The target was the LPS export ABC transporter periplasmic protein LptC from Pseudomonadota.

Target sequence: MFKFFFKLTLLLFLTTGSYLAYLSTNQLEIETSLDSSEKIYSLKNAEFFGSDPDGKLTYKVFSKKAKTESGNSQIILEQVELKYYSDELNDWKISSEKGEMYDDANLLVLSGNVVIKNSSTLRPSLIETEYIEINPNKMTIATNKEVTITLNNNTIEAVGFNATLEKNQIKFRTRNAPISVD

Starting nanobody (VHH), numbered sequentially along the chain: QVQLQESGGGLVQPGGSLRLSCAASGFTFSDYPMNWVRQAPGEGREWVSSITAAGSTTYYADSVKGRFTIARDNVKNTLYLLMDSLKSDDTAVYYCARSNILLRRRISGLDSWGQGTQVTVSS

The two are predicted to dock like this:
């Protein structure tokens, strides 16, 4: 009796999870213009998932609003959050006010109060800028703007920043020699 | 006023190489994606290549992929197109153009254009 209920509960969980993922990817509002053959598609509370070649979840993009036009592969995002999935001690999160998604999420362009942080309590990392370009699959970020980098309570300011996000560290280069700020 | 000035065009034999340059002024160059577009004699304009504002990502038309390289120098406010293995089909006027968003496979959304530079590949 218990084994039967457990198997039934597990099956319902798996089917419910798939259905919710399907609904999240297919929540679409259509807006049309009277003066154009182009249509604008809008989605509220959009979620986009990235997986490795083995199908394991590697990142998730959330936005409050996602818009695209017919015949256009770019997706315009508002209030964006990108979360990377790694071990529990090294979760990267990136947020911004605006975003543009290209090429099936191989390029994510974020602007407006861009914040990149690792939530690890052992090695807190914070990067702040106004604009970044991200390849979520390679976990690389680039900007040509001013950036403020806080690592282990040390602050570095630079212009131009290229980085690769890794499980327990960040590898980065800056264009100019940084000046430490206490 | 946005100003874009192309240079570096010329006559070249098939298999040859050219480097196009585009000097930008009148706007903050590093804030914008940049594009190359070409127009062959008697034809419409064709999108060639695009590059992101920070230069991290590039896109190419299938007809030029593997032969052309787009690059930018945000310190010098200059856009480049390095063209290798040129073919007669590459004969066109090449334009430097600005967009507000990154463009792929289209020219709608270009808001500023240069006057163009002629590239001629003759057998």

All structures and outcomes described here were predicted by computation, and none was measured in the laboratory.

The first variant, Asp31Gln/Thr52Phe, ranked far worse than the starting nanobody and was discarded. Binder Asp31 in CDR1 had formed a salt bridge with target Lys145, and binder Thr52 in CDR2 had hydrogen-bonded to target Glu133. Glutamine lacks the charge for the first interaction and phenylalanine the hydroxyl for the second. Either loss could have mattered, but the complex could not be modelled reliably.

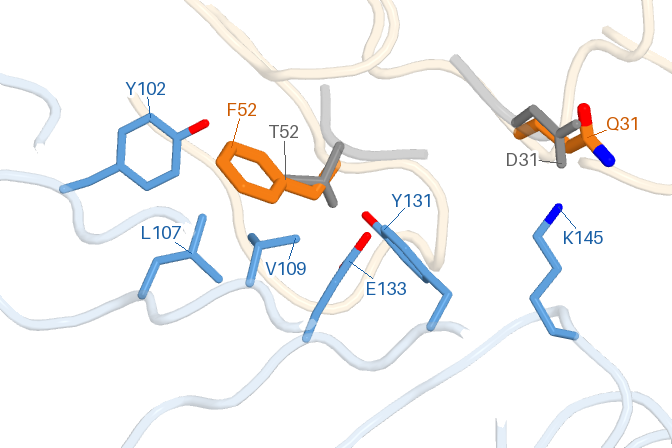
Asp31Gln/Thr52Phe, with old side chains in gray, new ones in orange, and target residues including Glu133 and Lys145 in blue. Dashes in these pictures mark polar contacts in a single prediction; the text counts only contacts that most of the models share.

Gly55His/Arg106Leu was expected to reduce affinity sharply. Binder Gly55 in CDR2 had only grazed target Glu133, and binder Arg106 in CDR3 had been similarly marginal at target Asn72 and Gln74. No dependable binding mode emerged, and such faint contacts did not explain the decline.

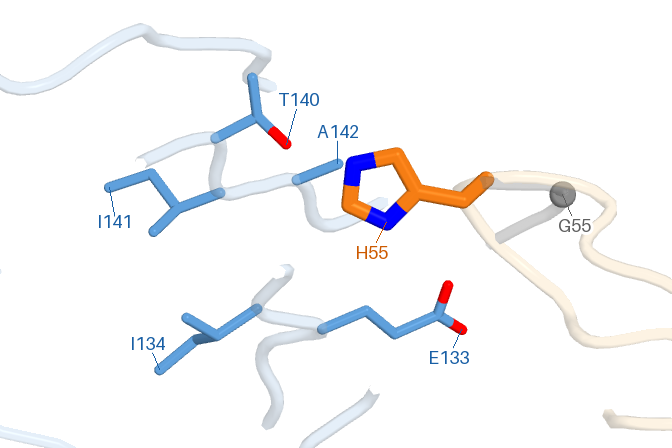
Gly55His beside target Glu133, Ile134, Thr140, Ile141 and Ala142.

Ile101Arg, in CDR3, ranked better and became the working design. Isoleucine had rested against target Glu100, whereas arginine hardly reached it, so this model offered no salt bridge to explain the gain. Instead, binder Leu102 moved from target Tyr102 to Glu100, and binder Leu103 took over the backbone hydrogen bond to Tyr102. Binder Tyr59 gained a hydrogen bond to target Asp103, while binder Arg104 lost one to target Ser73. The benefit may therefore have come indirectly, through resettling of the loop.

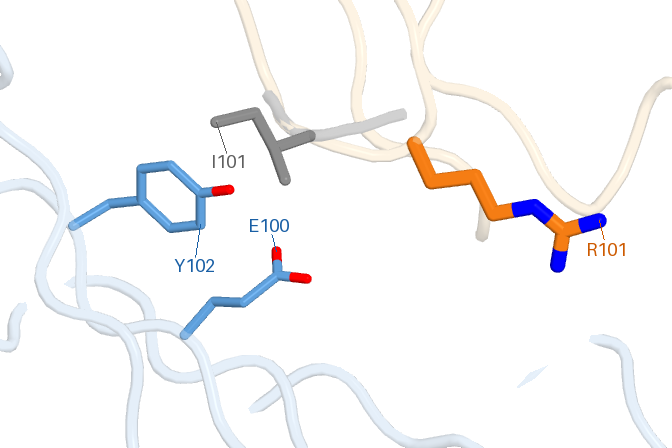
Ile101Arg with target Glu100 and Tyr102.

Ser30Asn/Ala54Thr/Leu102Tyr left the ranking essentially unchanged and was not kept. Where serine had made little contact, binder Asn30 lay against target Asn144 and formed a backbone hydrogen bond with it. Binder Thr54 added a hydrogen bond to target Glu133, and the new tyrosine reached target Ile76 as well as Glu100. However, binder Ser56 lost its packing and backbone bond with Glu133, which may have offset these gains.

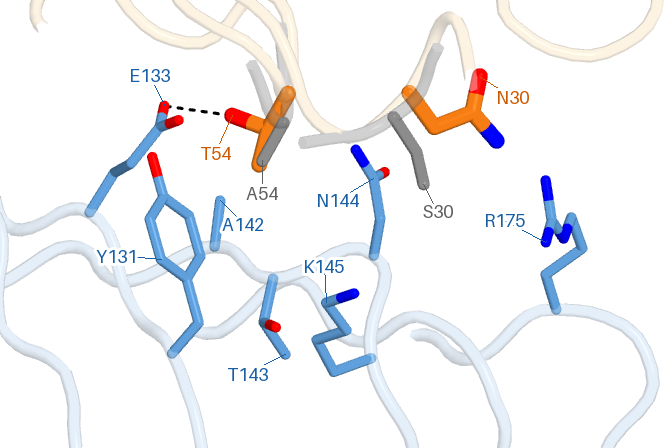
Ser30Asn and Ala54Thr near target Glu133, Ala142, Thr143, Asn144 and Lys145.

With Leu102Arg/Leu103Lys/Arg105Tyr, the nanobody ranked far worse. Binder Leu102 and Leu103 had lain against target Glu100 and Tyr102, respectively, and binder Arg105 had paired with target Asp103. Replacing both leucines with charged residues while removing that salt bridge plausibly unsettled CDR3, although no trustworthy structure was obtained to show it.

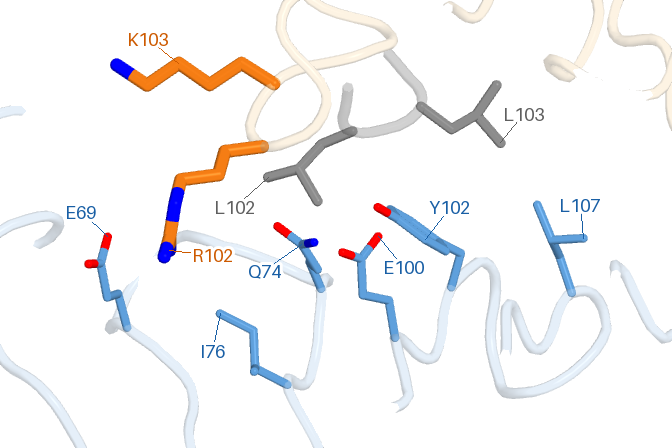
Leu102Arg and Leu103Lys among target Gln74, Ile76, Glu100 and Tyr102.

A large reduction in affinity was expected from Ala54Asn alone. This CDR2 alanine had nestled against target Glu133, Thr143 and Asn144 while making a backbone hydrogen bond to Glu133. The variant could not be placed on the target with confidence, suggesting that a larger, polar amide fitted poorly in this confined spot.

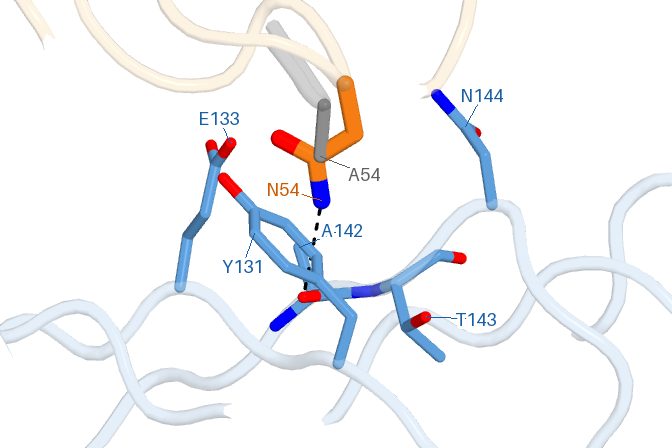
Ala54Asn with target Tyr131, Glu133, Ala142, Thr143 and Asn144.

Ser30Asp/Ala53Asn was expected to enhance affinity and was carried forward. Binder Ser30 had only brushed target Asn144 and Lys145, but aspartate formed a salt bridge with the lysine and engaged the asparagine through packing and both backbone and side-chain hydrogen bonds. Binder Asn53 kept alanine's contacts with target Tyr131 and Glu133, and binder Ala54 now reached target Ala142. A second carboxylate beside Lys145 seemed the likelier source of the gain, though the substitutions were not tested separately.

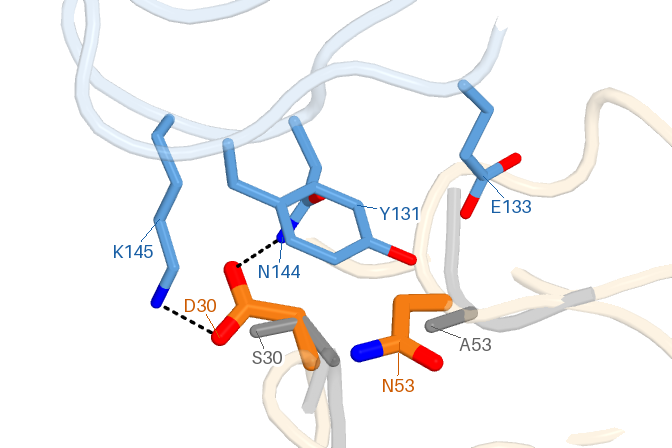
Ser30Asp/Ala53Asn facing target Tyr131, Glu133, Asn144 and Lys145.

Asp30His/Thr57Pro/Leu102His ranked far below the new working design and yielded no reliable complex. It removed the binder carboxylate at target Lys145, put a rigid proline where threonine had met target Leu107, and replaced a leucine lying against target Gln74, Ile76 and Glu100 with a more polar ring. Any of these changes could have contributed.

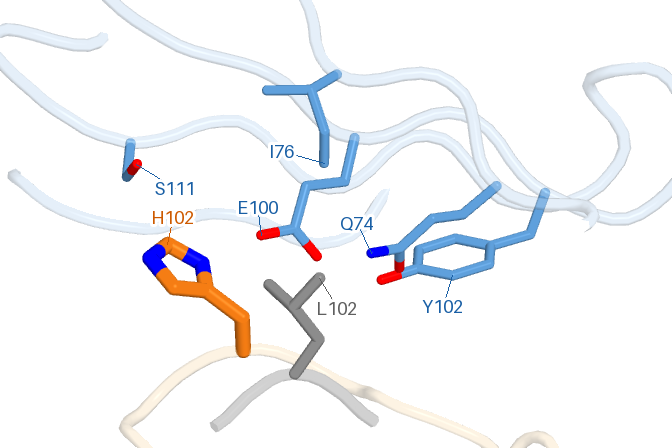
Leu102His near target Gln74, Ile76, Glu100 and Tyr102.

Gly55Ala/Arg104Met/Arg105Lys ranked better, and all three substitutions entered the working design. Binder Ala55, like glycine, scarcely met target Glu133. Binder Arg104 had skimmed target Asn72 and Gln74, whereas methionine settled against target Asp103, and binder Lys105 gave up arginine's salt bridge to that aspartate without finding a stable partner. Binder Leu102 left target Glu100 and replaced its neighbour Leu103 at target Tyr102, while binder Asn53 gained a hydrogen bond to target Tyr131. The new packing and bonding may have outweighed the lost ion pair, but no single substitution could be credited.

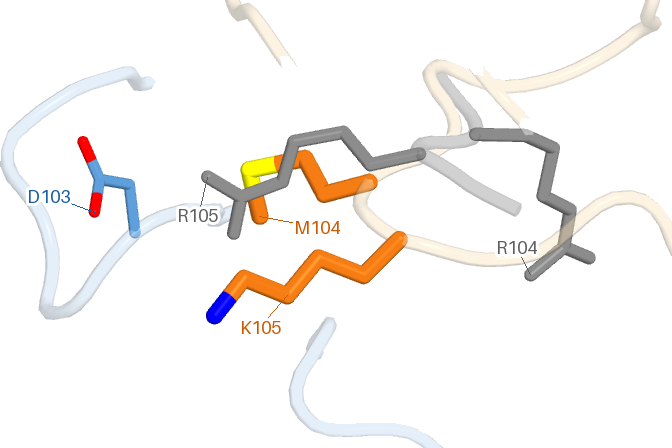
Arg104Met and Arg105Lys at target Asp103, with the previous binder superimposed on the new pose.

Asn53Ala/Ala54Thr/Arg101Gly was expected to reduce affinity. Binder Arg101, which by now lay along target Gln74 and Ile76 and formed a salt bridge with target Glu100, gave way to a glycine with no lasting contact. Binder Ala53 lost the hydrogen bond to target Tyr131 but gained a backbone bond to target Asn144, and binder Thr54 again bonded to target Glu133. The nanobody shifted, costing its Asp30 the salt bridge to target Lys145 and its Ser56 the backbone bond to Glu133. These indirect losses may have contributed to the decline.

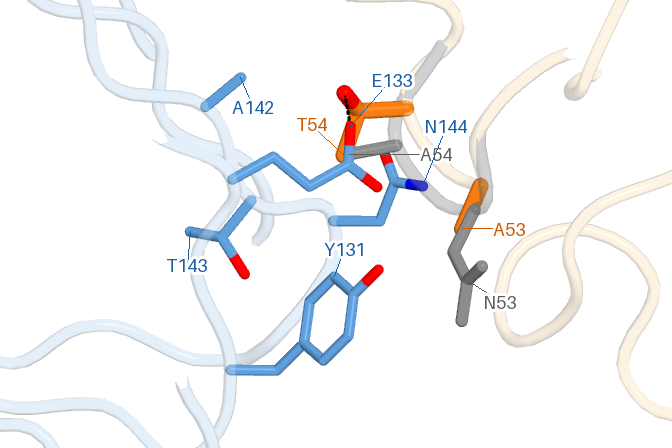
Asn53Ala and Ala54Thr beside target Tyr131, Glu133 and Asn144.

On its own, Thr52Asn ranked far worse. The binder threonine had both packed against and hydrogen-bonded to target Glu133, and with asparagine no convincing complex was predicted. Because asparagine can also donate hydrogen bonds, polarity alone appeared insufficient, and threonine's shape and hydroxyl placement probably mattered.

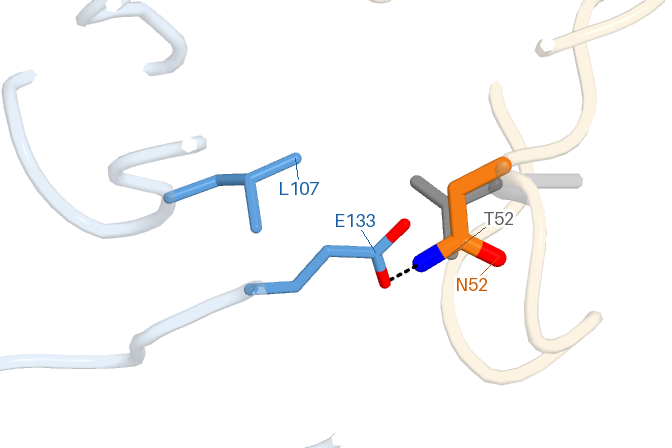
Thr52Asn with target Leu107 and Glu133.

Arg101Gly, tested in isolation, ranked level with the working design, which retained arginine. The salt bridge to target Glu100 and the packing on target Gln74 and Ile76 disappeared, but binder Leu102 moved onto Glu100 and binder Leu103 took its place at target Tyr102. CDR3 thus seemed able to compensate. This suggested that Ile101Arg had helped for reasons other than charge, and that the decline with Asn53Ala/Ala54Thr/Arg101Gly had involved its CDR2 substitutions.

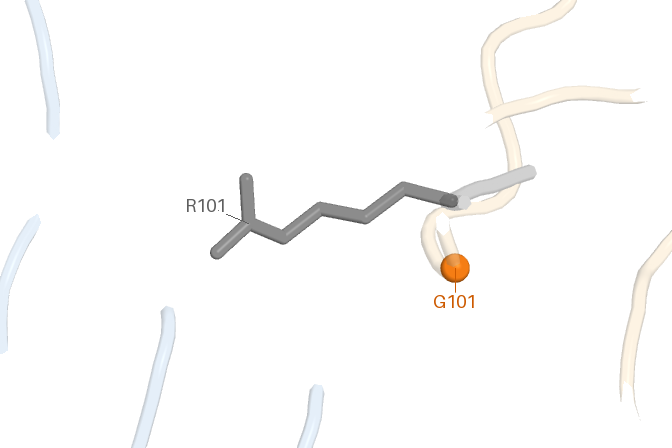
Arg101Gly with the previous binder superimposed on the new pose and no target residue near enough to draw.

Ala54Glu was expected to reduce affinity greatly. The glutamate kept the backbone bond to target Glu133, reached target Tyr131 and added hydrogen bonds to target Asn144. However, binder Asp30 and Ser56 lost their backbone bonds to Asn144 and Glu133, respectively, and the CDR3 leucines rearranged. A long acidic side chain beside the target's own carboxylate probably brought crowding and repulsion that its extra contacts could not repay.

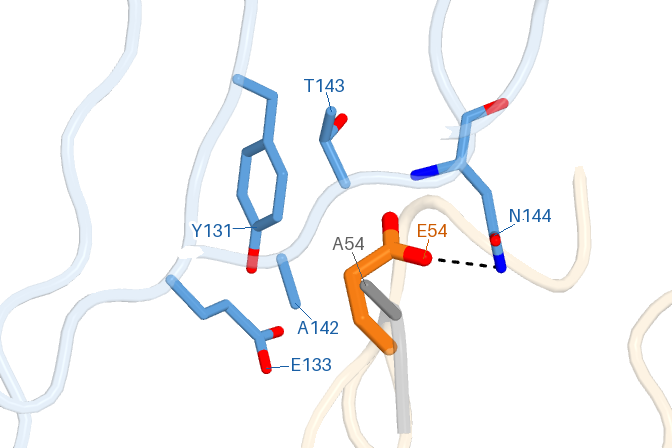
Ala54Glu among target Tyr131, Glu133, Ala142, Thr143 and Asn144.

The pair Asn53Phe/Met104Tyr ranked much worse. Binder Phe53 lay against target Tyr131 and Lys145 and added a backbone bond to target Asn144, but could not keep asparagine's hydrogen bond to Tyr131. Binder Asp30 lost its hold on Asn144, and binder Tyr104 made only glancing contact with target Asp103, where methionine had packed. Aromatic bulk may have fitted poorly at either position.

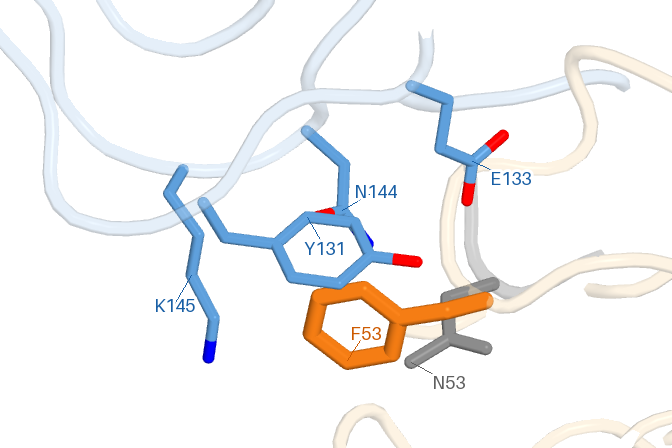
Asn53Phe near target Tyr131, Glu133, Asn144 and Lys145.

For Asp31Trp, the expected reduction in affinity was large. The salt bridge to target Lys145 gave way to a faint contact with the indole, and binder Ala54 no longer packed against target Glu133. Since binder Asp30 was still present, the neighbouring acid apparently could not make up for the change.

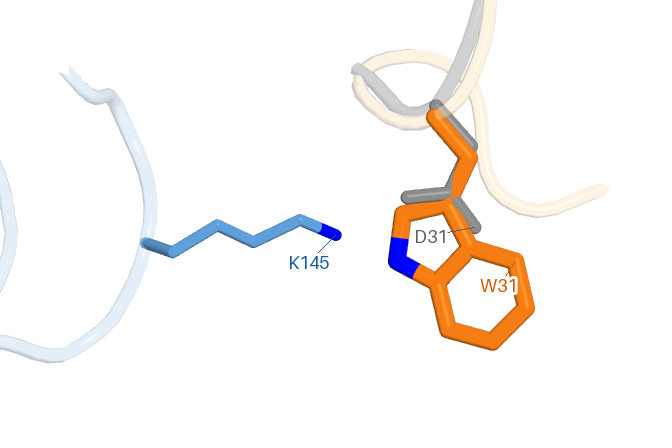
Asp31Trp opposite target Lys145.

Thr57Ser made no appreciable difference to the ranking and was not adopted. Without threonine's methyl group, the binder residue almost lost contact with target Leu107, implying that this small hydrophobic contact contributed little.

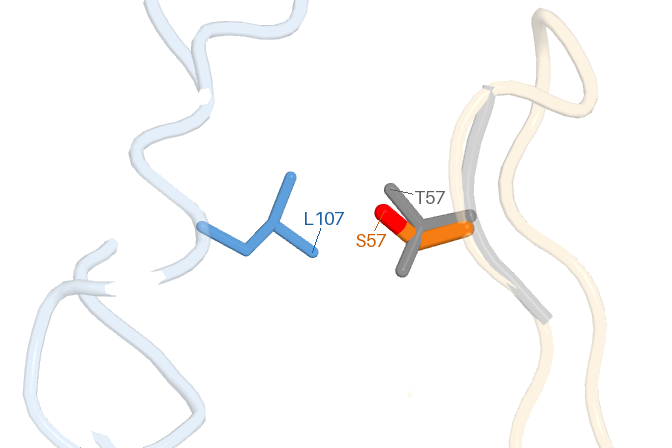
Thr57Ser beside target Leu107.

Asn53Pro/Thr57Val/Met104Arg ranked worse than the working design. Binder Pro53 stayed against target Tyr131 but lost the hydrogen bond to it and the backbone bond to target Glu133, consistent with proline's lack of donors. Binder Val57 preserved the packing on target Leu107, and binder Arg104 formed a salt bridge with target Asp103. Meanwhile, binder Asp30 and Tyr59 lost hydrogen bonds to target Asn144 and Asp103, respectively. The new ion pair apparently did not offset the thinner hydrogen-bond network.

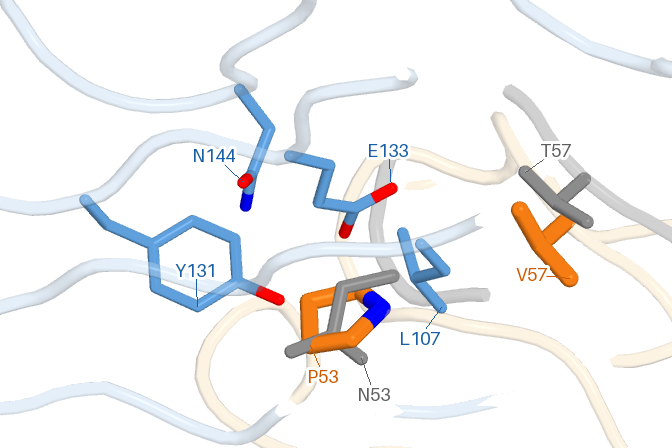
Asn53Pro and Thr57Val with target Leu107, Tyr131, Glu133 and Asn144.

Ser56Pro was expected to reduce affinity severely. The binder serine had packed against target Glu133 and bonded to it through both backbone and hydroxyl, whereas proline, which has neither an amide hydrogen nor a hydroxyl, merely rested on target Ala142. Binder Asn53 also lost its hydrogen bond to target Tyr131, and the CDR3 leucines traded places at target Tyr102. The missing donors around Glu133 were the most likely cause.

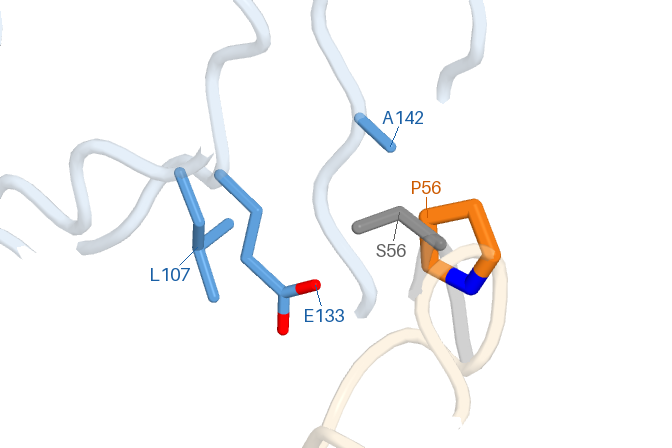
Ser56Pro near target Leu107, Glu133 and Ala142.

The best design overall was therefore Ser30Asp/Ala53Asn/Gly55Ala/Ile101Arg/Arg104Met/Arg105Lys, which ranked far better than the starting nanobody and had a confidently predicted interface.

Final sequence: QVQLQESGGGLVQPGGSLRLSCAASGFTFDDYPMNWVRQAPGEGREWVSSITNAASTTYYADSVKGRFTIARDNVKNTLYLLMDSLKSDDTAVYYCARSNRLLMKRISGLDSWGQGTQVTVSS

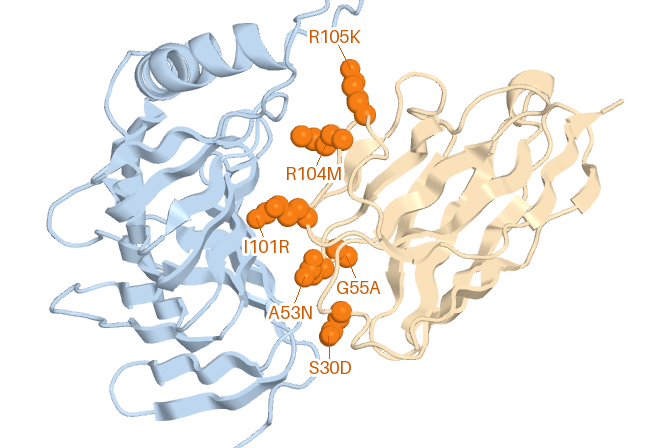
The final complex, with the target in pale blue, the binder in pale orange and the side chains that differ from the start as orange spheres.

Taken together, the predictions favored a binder that surrounded target Glu133 with hydrogen-bond donors from a compact CDR2. This meant small hydroxyl side chains at Thr52 and Ser56, backbone bonds from positions 53, 54 and 56, and a small residue at 54, with binder Asn53 also bonding to target Tyr131. In CDR1, they favored aspartates at 30 and 31, facing target Asn144 and Lys145. CDR3 appeared more adaptable: the better designs placed a leucine on target Tyr102, and the best set Met104 alongside CDR2 Tyr59 on target Asp103, but the salt bridges from binder positions 101 and 105 seemed dispensable, as did the methyl group of Thr57.

The predictions disfavored asparagine at binder position 52, asparagine or glutamate at 54, proline at 56 and tryptophan at 31. Less certainly, because these were tested only in combination, they also disfavored aromatic residues or proline at the other CDR2 positions tried, and positive charges in place of the CDR3 leucines. Added contacts brought no expected gain in affinity when they came at the expense of the networks around target Glu133, Asn144 and Lys145.